Student: The target is a BAG domain from a flowering plant: MAGVKDMAKVVLLEDPASKERKLEQMKRDQGITKACEAIAGVRAEVSKLAEKVSALESAVREGKKVADKEFVVLTELLMVQLLKLDSIEAEGEAKVQRRIEVRRVQSFVENWTH

The starting binder is a nanobody: QVQLVESGGGPVEAGGSLRLSCAASGRTSGPYVMAWFRQAPGKEREFLSVLGESGDGTSIADSVKGRFTMSRDPAKITVYLQMNGLKPEDTAVYYCAALTVVLRIGGGGPTFGIDWGQGTQVTVSS

This is the structural model for those sequences.
């Protein structure tokens, strides 16, 4: 712990352009991470909605009476997830993840509007 | 495509009320939803409410349940967000959004159209 005294105080002064480049990269990385987290939240909600739809499908296969309205409501909630995904500005990895989730949600909506 | 124009925002004192409107123009031929979102400075855009084609699929976010109500006019070209008991934390830009499903003739899956309004500012002072 002690013993670093008189090793000249090294002050690393980055040139202004280098500092600016590093700050911009940090902002991009934080933006990508934040977007990926938002997309993961949407993915979790979509999975919950898909589970509810799967439960309704199972009930229908068992001969239980399920109102068409229940499917319509869940489909409309899935459509909200597409709006949420569209509201997320994404680049880099986040753009890839958003595209994957958009296609996943679209396939659920397509299945339910036929 | 649907063009959406929000109106009715502005300053309001805590405890007050506002009614936001979203006028839709253009064509839609398939299933659709219209929704309200908001975005406070530095925060993620937040879902508030959705109203589907049937009107039976209304959903409202827990954060505003009991205070905000979404409705539609009988012509189904304008939706409203009635906001009561407003709090400073309701300060945000409020957005109307629409998602439509357009079925393609000749096969292929449906296409999805998404439209956002420009937003209207609501500022709640304490």
């Amino acid at each position: 712990m002690a013993g670093v005294k008189d090793m000249a105080k090294v002050v690393l002064l980055e040139d202004p352009a280098s500092k600016e480049r590093k700050l911009e990269q940090m902002k991009r990385d934080q933006g990508i991470t934040k977007a990926c987290e938002a997309i993961a939240g949407v993915r979790a909600e979509v999975s919950k909605l898909a589970e509810k739809v799967s439960a309704l499908e199972s009930a229908v296969r068992e001969g239980k009476k399920v109102a068409d309205k229940e499917f319509v409501v869940l489909t409309e909630l899935l459509m909200v997830q597409l709006l949420k995904l569209d509201s997320i500005e994404a680049e880099g990895e986040a753009k890839v993840q958003r595209r994957i989730e958009v296609r996943r949600v679209q396939s659920f909506v397509e299945n339910w509007t036929h | 495509q649907v063009q959406l124009v929000e109106s009715g925002g502005g300053p309001v004192e805590a405890g007050g009320s506002l009614r936001l409107s979203c006028a839709a123009s253009g064509r839609t031929s398939g299933p659709y939803v219209m929704a309200w979102f908001r975005q406070a400075p530095g925060k993620e855009r937040e879902f508030l409410s959705v109203l589907g084609e049937s009107g039976d699929g209304t959903s409202i976010a827990d954060s505003v349940k009991g205070r905000f109500t979404m409705s539609r006019d009988p012509a189904k070209i304008t939706v409203y967000l009635q906001m009561n008991g407003l709090k400073p934390e309701d300060t945000a830009v409020y957005y109307c959004a629409a998602l439509t499903v357009v079925l393609r003739i000749g096969g292929g899956g449906p296409t999805f159209g998404i439209d956002w309004g420009q937003g209207t500012q609501v500022t709640v002072s304490s």

Where do they meet?

Tutor: On a helical target surface, where M79, V80, L82 and L83 form a hydrophobic patch bordered by E76, D86 and E110. The nanobody uses its CDR loops and framework, numbered sequentially along the chain. All structures and binding effects here are computed, not measured.

Student: What happens with L99P, F112Y and I114L in CDR3?

Tutor: Binder L99 touches target M79, L82 and L83; F112 touches target L82, Q106 and V109; I114 touches target L83 and D86. Together, the substitutions are predicted to be deleterious. Y112 hydrogen-bonds to target T113, but the pose shifts and both 99 and 112 leave target L82, which may be the cost.

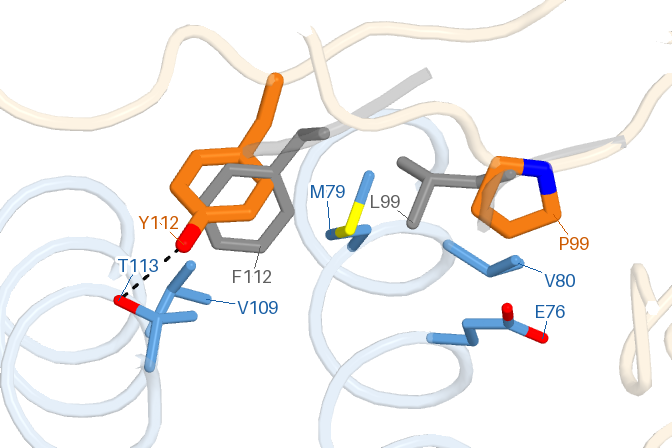
F112Y and L99P near target M79, V109 and T113, with old side chains gray, new ones orange and target residues blue. Each close-up shows one of several predicted models, with close polar atoms joined by dashes; only those that persist from model to model count as bonds in the text.

Student: And I114W, at that contact with target L83 and D86?

Tutor: It is predicted to weaken binding. Tryptophan keeps both neighbors and hydrogen-bonds to the target's L82 backbone, so the contacts don't explain the loss.

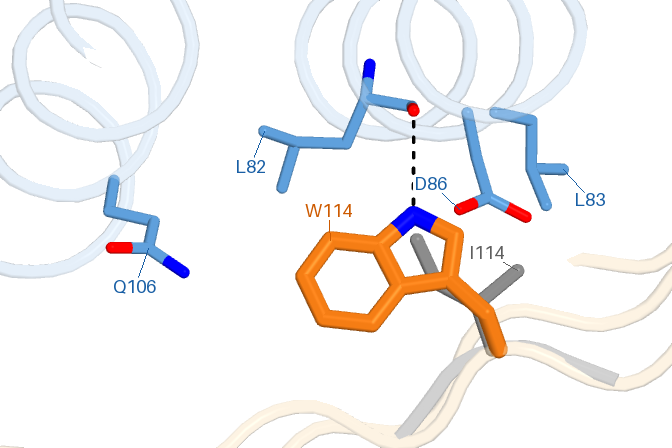
I114W beside target L82, L83 and D86.

Student: What about D56V, L99M and I114V?

Tutor: D56, in CDR2, grazes target K69 and V73, while the other two sit on the patch. This mutant is less likely to bind, by the model. V56 meets target V73, but V114 loses target L83, possibly a poor trade.

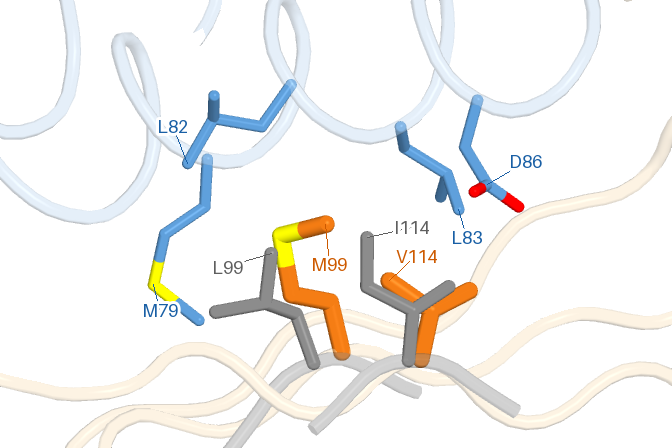
L99M and I114V by target M79, L82, L83 and D86.

Student: Can we isolate L99M?

Tutor: Replacing just that leucine, against target M79, L82 and L83, is predicted to be deleterious. Methionine keeps all three contacts; perhaps its flexible chain costs more to hold still.

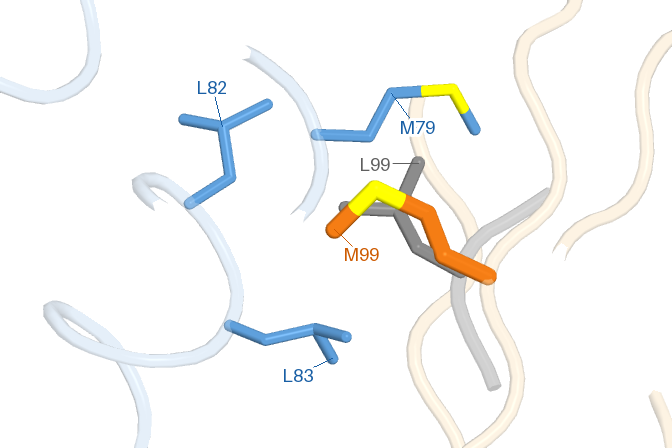
L99M against target M79, L82 and L83.

Student: How do S54F, D56E and A97N fare?

Tutor: Binder S54 brushes target V72 and E76, D56 brushes target K69 and V73, and A97 rests on target L83. The trio is predicted to weaken binding greatly, and no reliable pose emerges. A polar amide against leucine is one suspect.

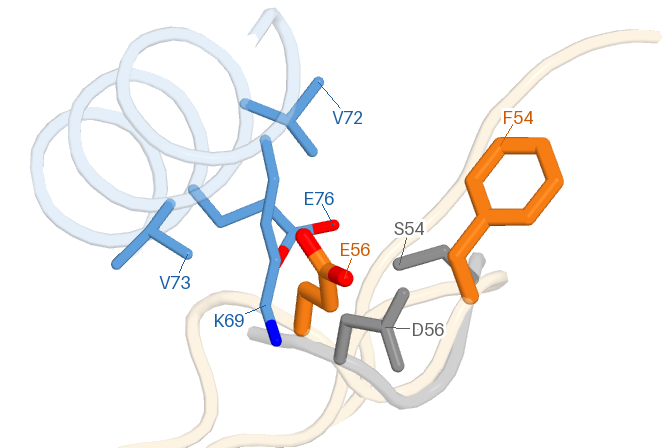
S54F and D56E near target K69, V72, V73 and E76.

Student: And Y32F, G52E and E53K?

Tutor: Y32, in CDR1, skims target E76 and M79. G52 also skims that glutamate, and E53's backbone hydrogen-bonds to it. The mutant is far less likely to bind, by the model, and has no trustworthy placement. The new E52 might repel target E76.

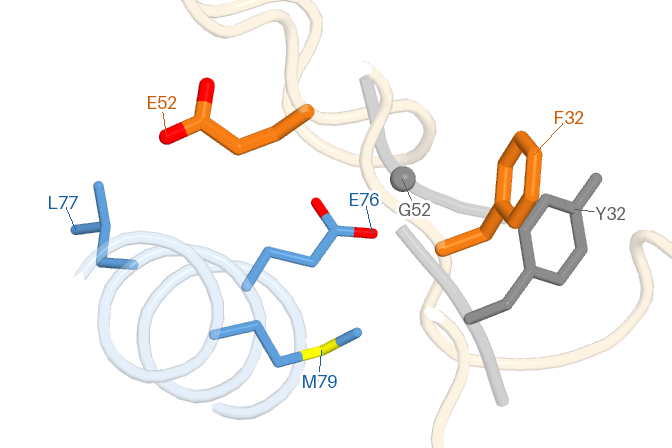
G52E and Y32F near target E76, L77 and M79.

Student: What does I114M do?

Tutor: Exchanging this isoleucine, on target L83 and D86, is predicted to be strongly deleterious. Methionine keeps only target L83, and binder W116 loses its hydrogen bond to target D86 and its contact with S87. The disturbance seems to spread to that neighbor.

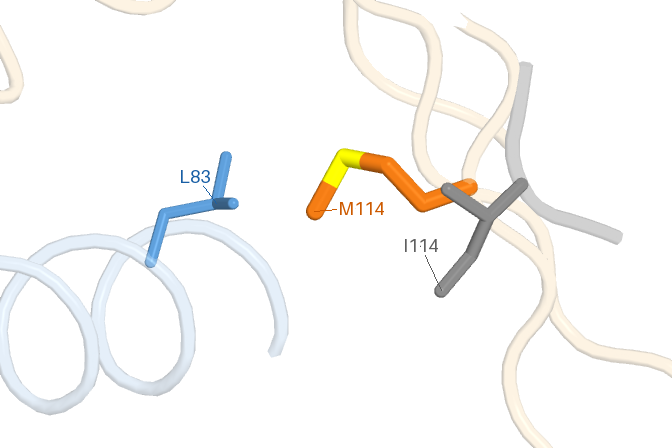
I114M beside target L83.

Student: What about V50L, D56Y and G57Y in CDR2?

Tutor: V50 lies on target V80, while D56 and G57 just reach target V73. The combination is predicted to weaken binding sharply. L50 keeps its partner and the tyrosines add contacts with target K69, V72, V73 and L77, which leaves the decline unexplained.

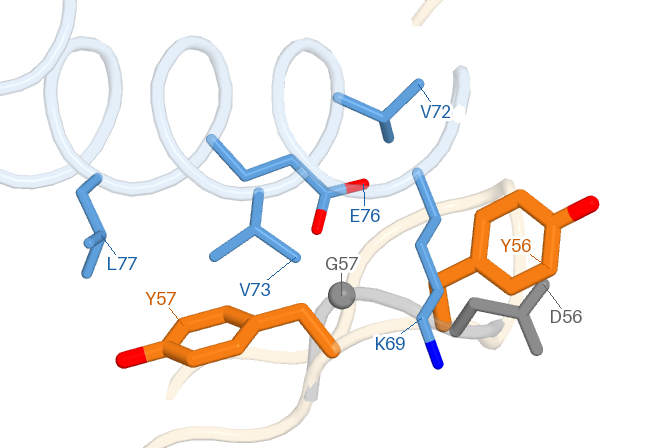
D56Y and G57Y by target K69, V72, V73 and L77.

Student: And V33I, G52D and A97E?

Tutor: Binder V33 contacts target E76 and M79, G52 lies near target E76, and A97 meets target L83. These are predicted to be highly deleterious, leaving no dependable pose. Placing one acid beside a glutamate and another against a leucine plausibly contributes.

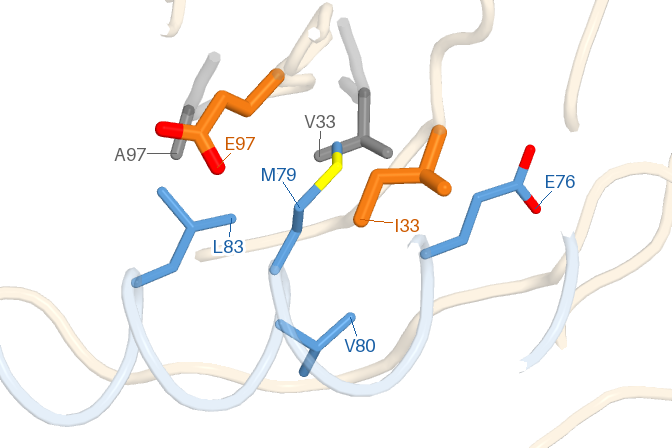
V33I and A97E near target E76, M79, V80 and L83.

Student: How about G55T?

Tutor: This CDR2 glycine has no consistent target contact. The substitution is predicted to be beneficial and gives us a new current lead. T55 touches target V73 and hydrogen-bonds to E76 through both side chain and backbone, while binder S54 settles against target K69 and V72. Threonine's methyl and hydroxyl probably suit this mixed surface.

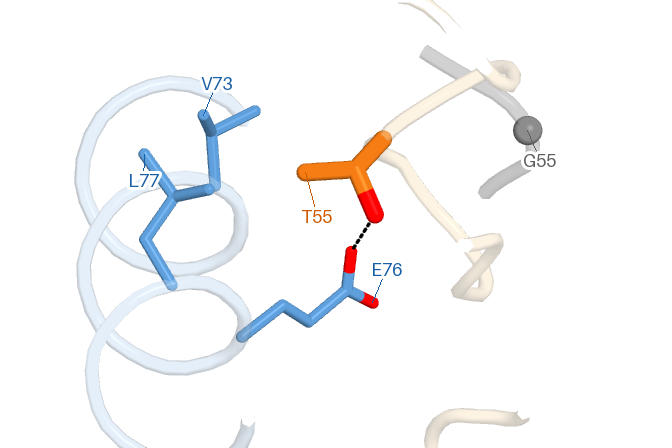
G55T beside target V73, E76 and L77.

Student: With T55 in place, what do P31A, L99I and I114W do?

Tutor: Binder P31 grazes target M79, and L99 and I114 share target L83. By the model, this mutant is much less likely to bind. I99 preserves leucine's contacts, but A31 loses touch and W114 trades target L83 for a hydrogen bond to D86. Poorer coverage of the patch may contribute.

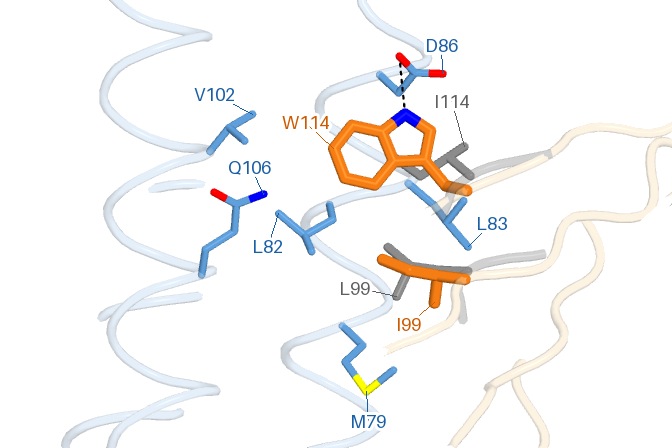
I114W and L99I by target M79, L82, L83 and D86.

Student: And A98L, F112V and I114Y?

Tutor: Binder A98 brushes target L83, F112 spans target L82, Q106 and V109, and I114 meets target L83 and D86. A large weakening of binding is predicted. Y114 hydrogen-bonds to the target's L82 backbone but gives up its old partners, and V112 loses target Q106. Framework contacts with target V80, K84 and S87 also go, suggesting a wider misfit.

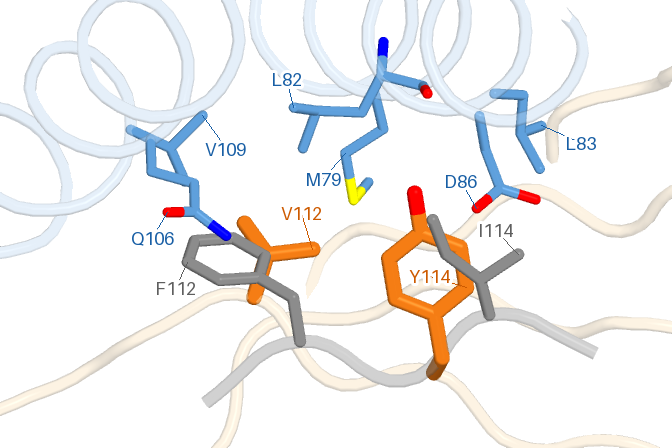
F112V and I114Y near target L82, L83, Q106 and V109.

Student: What about G109R?

Tutor: This CDR3 glycine only just reaches target E110. Arginine is predicted to strengthen binding and joins T55 in the current lead. It forms a salt bridge with that glutamate, the likely source of the gain.

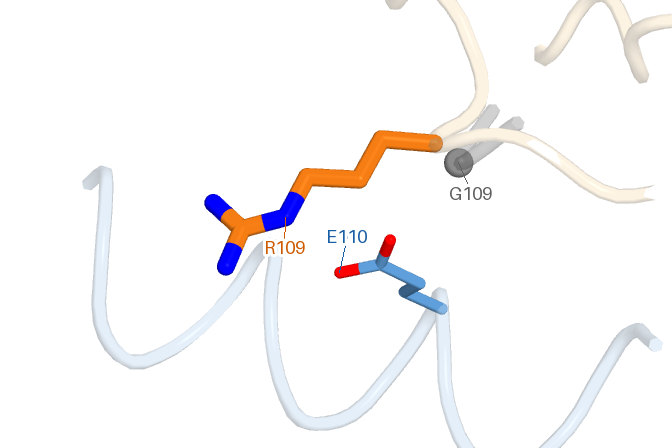
G109R beside target E110.

Student: And I114A?

Tutor: Trimming the side chain that meets target L83 and D86 is predicted to be neutral, so the current lead keeps isoleucine. Alanine retains target D86 while binder W116 picks up target L83, perhaps compensating.

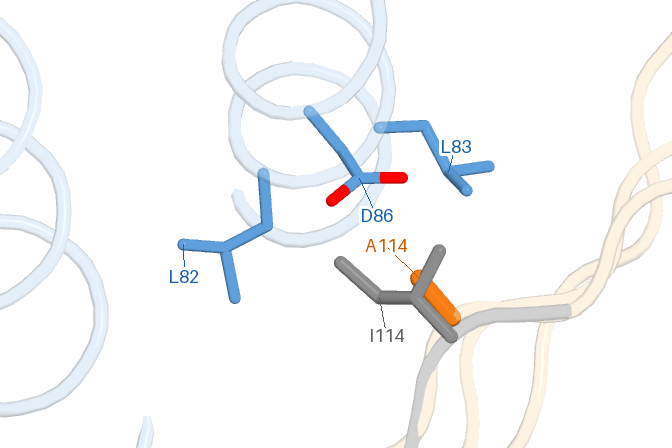
I114A by target L82, L83 and D86.

Student: What does F112L do?

Tutor: The binder's ring lies across target L82, Q106 and V109. Replacing it is predicted to be severely deleterious. Leucine keeps only Q106, and binder S54, T55 and V101 each lose a contact. Phenylalanine apparently helps seat the whole interface.

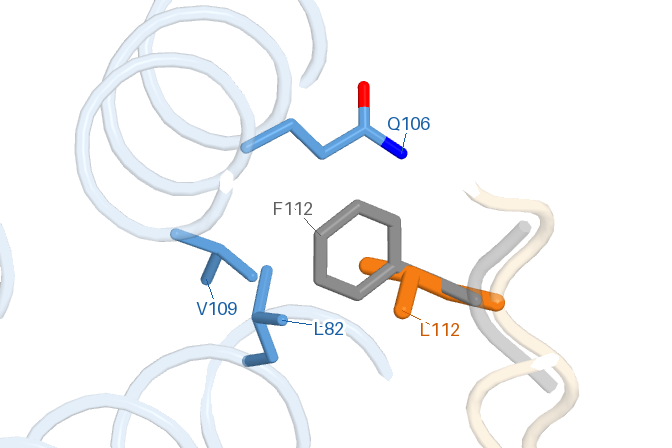
F112L near target L82, Q106 and V109.

Student: How about G52L, P110K and T111V?

Tutor: Binder G52 skims target E76, P110 rests on target E110, and T111 makes no lasting contact. The set is predicted to weaken binding. L52 meets target E76 and K110 hydrogen-bonds to target T113, but binder S54 leaves target K69 and V72. Losing proline might loosen CDR3, though nothing isolates that effect.

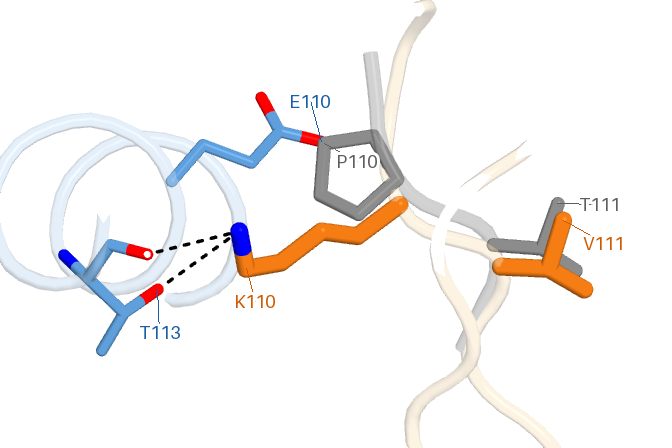
P110K and T111V near target E110 and T113.

Student: And R109Y?

Tutor: Binder R109 pairs with target E110. With tyrosine, the model finds binding less likely. The ring contacts target Q106 and S107 instead, supporting the idea that the salt bridge matters.

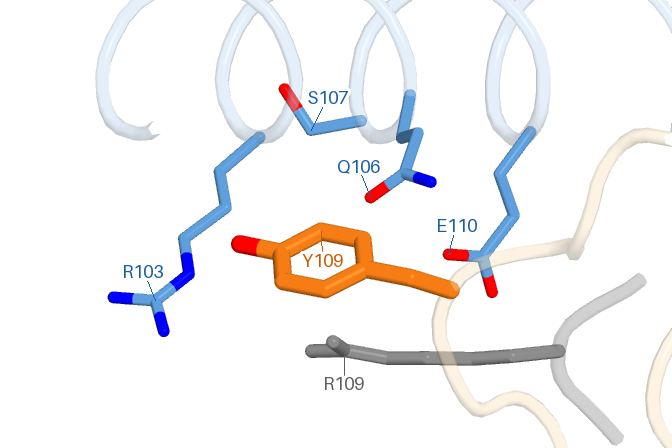
R109Y among target Q106, S107 and E110.

Student: What about Y32S, G52L and L99A?

Tutor: Binder Y32 and G52 lightly touch target E76, and L99 lies on target M79, L82 and L83. This mutant is predicted to be beneficial and becomes the current lead. S32 still grazes target E76, L52 covers target E76 and L77, and A99 keeps M79 and L83. Binder P31, V33 and F37 gain contacts, though others are lost. Two smaller side chains may let the surfaces settle together, but no single substitution can take credit.

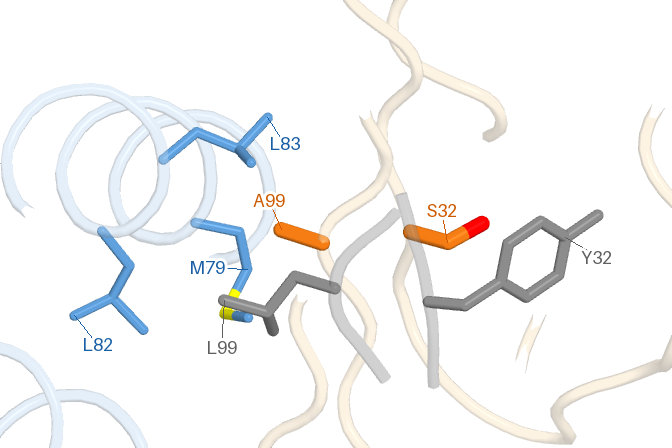
L99A and Y32S near target M79, L82 and L83.

Student: Which design is best overall?

Tutor: That one, carrying Y32S, G52L, G55T, L99A and G109R. It is far more likely to bind than the start, by the model, with a confidently predicted interface. In it, binder S54 rather than T55 hydrogen-bonds to target E76.

Its sequence is: QVQLVESGGGPVEAGGSLRLSCAASGRTSGPSVMAWFRQAPGKEREFLSVLLESTDGTSIADSVKGRFTMSRDPAKITVYLQMNGLKPEDTAVYYCAAATVVLRIGGGRPTFGIDWGQGTQVTVSS

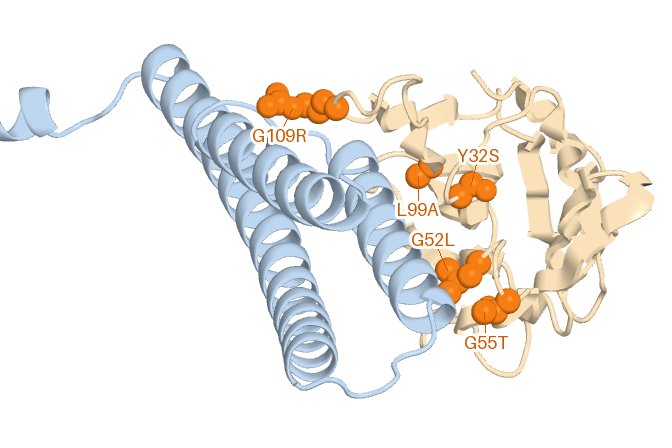
The final complex, with the target pale blue, the binder pale orange and changed side chains as orange spheres.

Student: So what does this target want?

Tutor: The predictions favor nonpolar cover for its M79, V80, L82 and L83, supplied by binder V33, F37, V50, A97, A99, V101 and especially F112. Around that patch, they favor polar partners for its acids: small hydroxyl residues at binder 54 and 55 near target E76, arginine at 109 for target E110, and W116 donating a hydrogen bond to target D86. Binder 114 takes isoleucine or alanine.

They disfavor methionine at 99 or 114, tryptophan at 114, leucine at 112 and trading away the salt bridge. Acids at 52 and polar residues at 97 also look risky, though they appear only in combinations. Extra contacts alone do not ensure better predicted binding.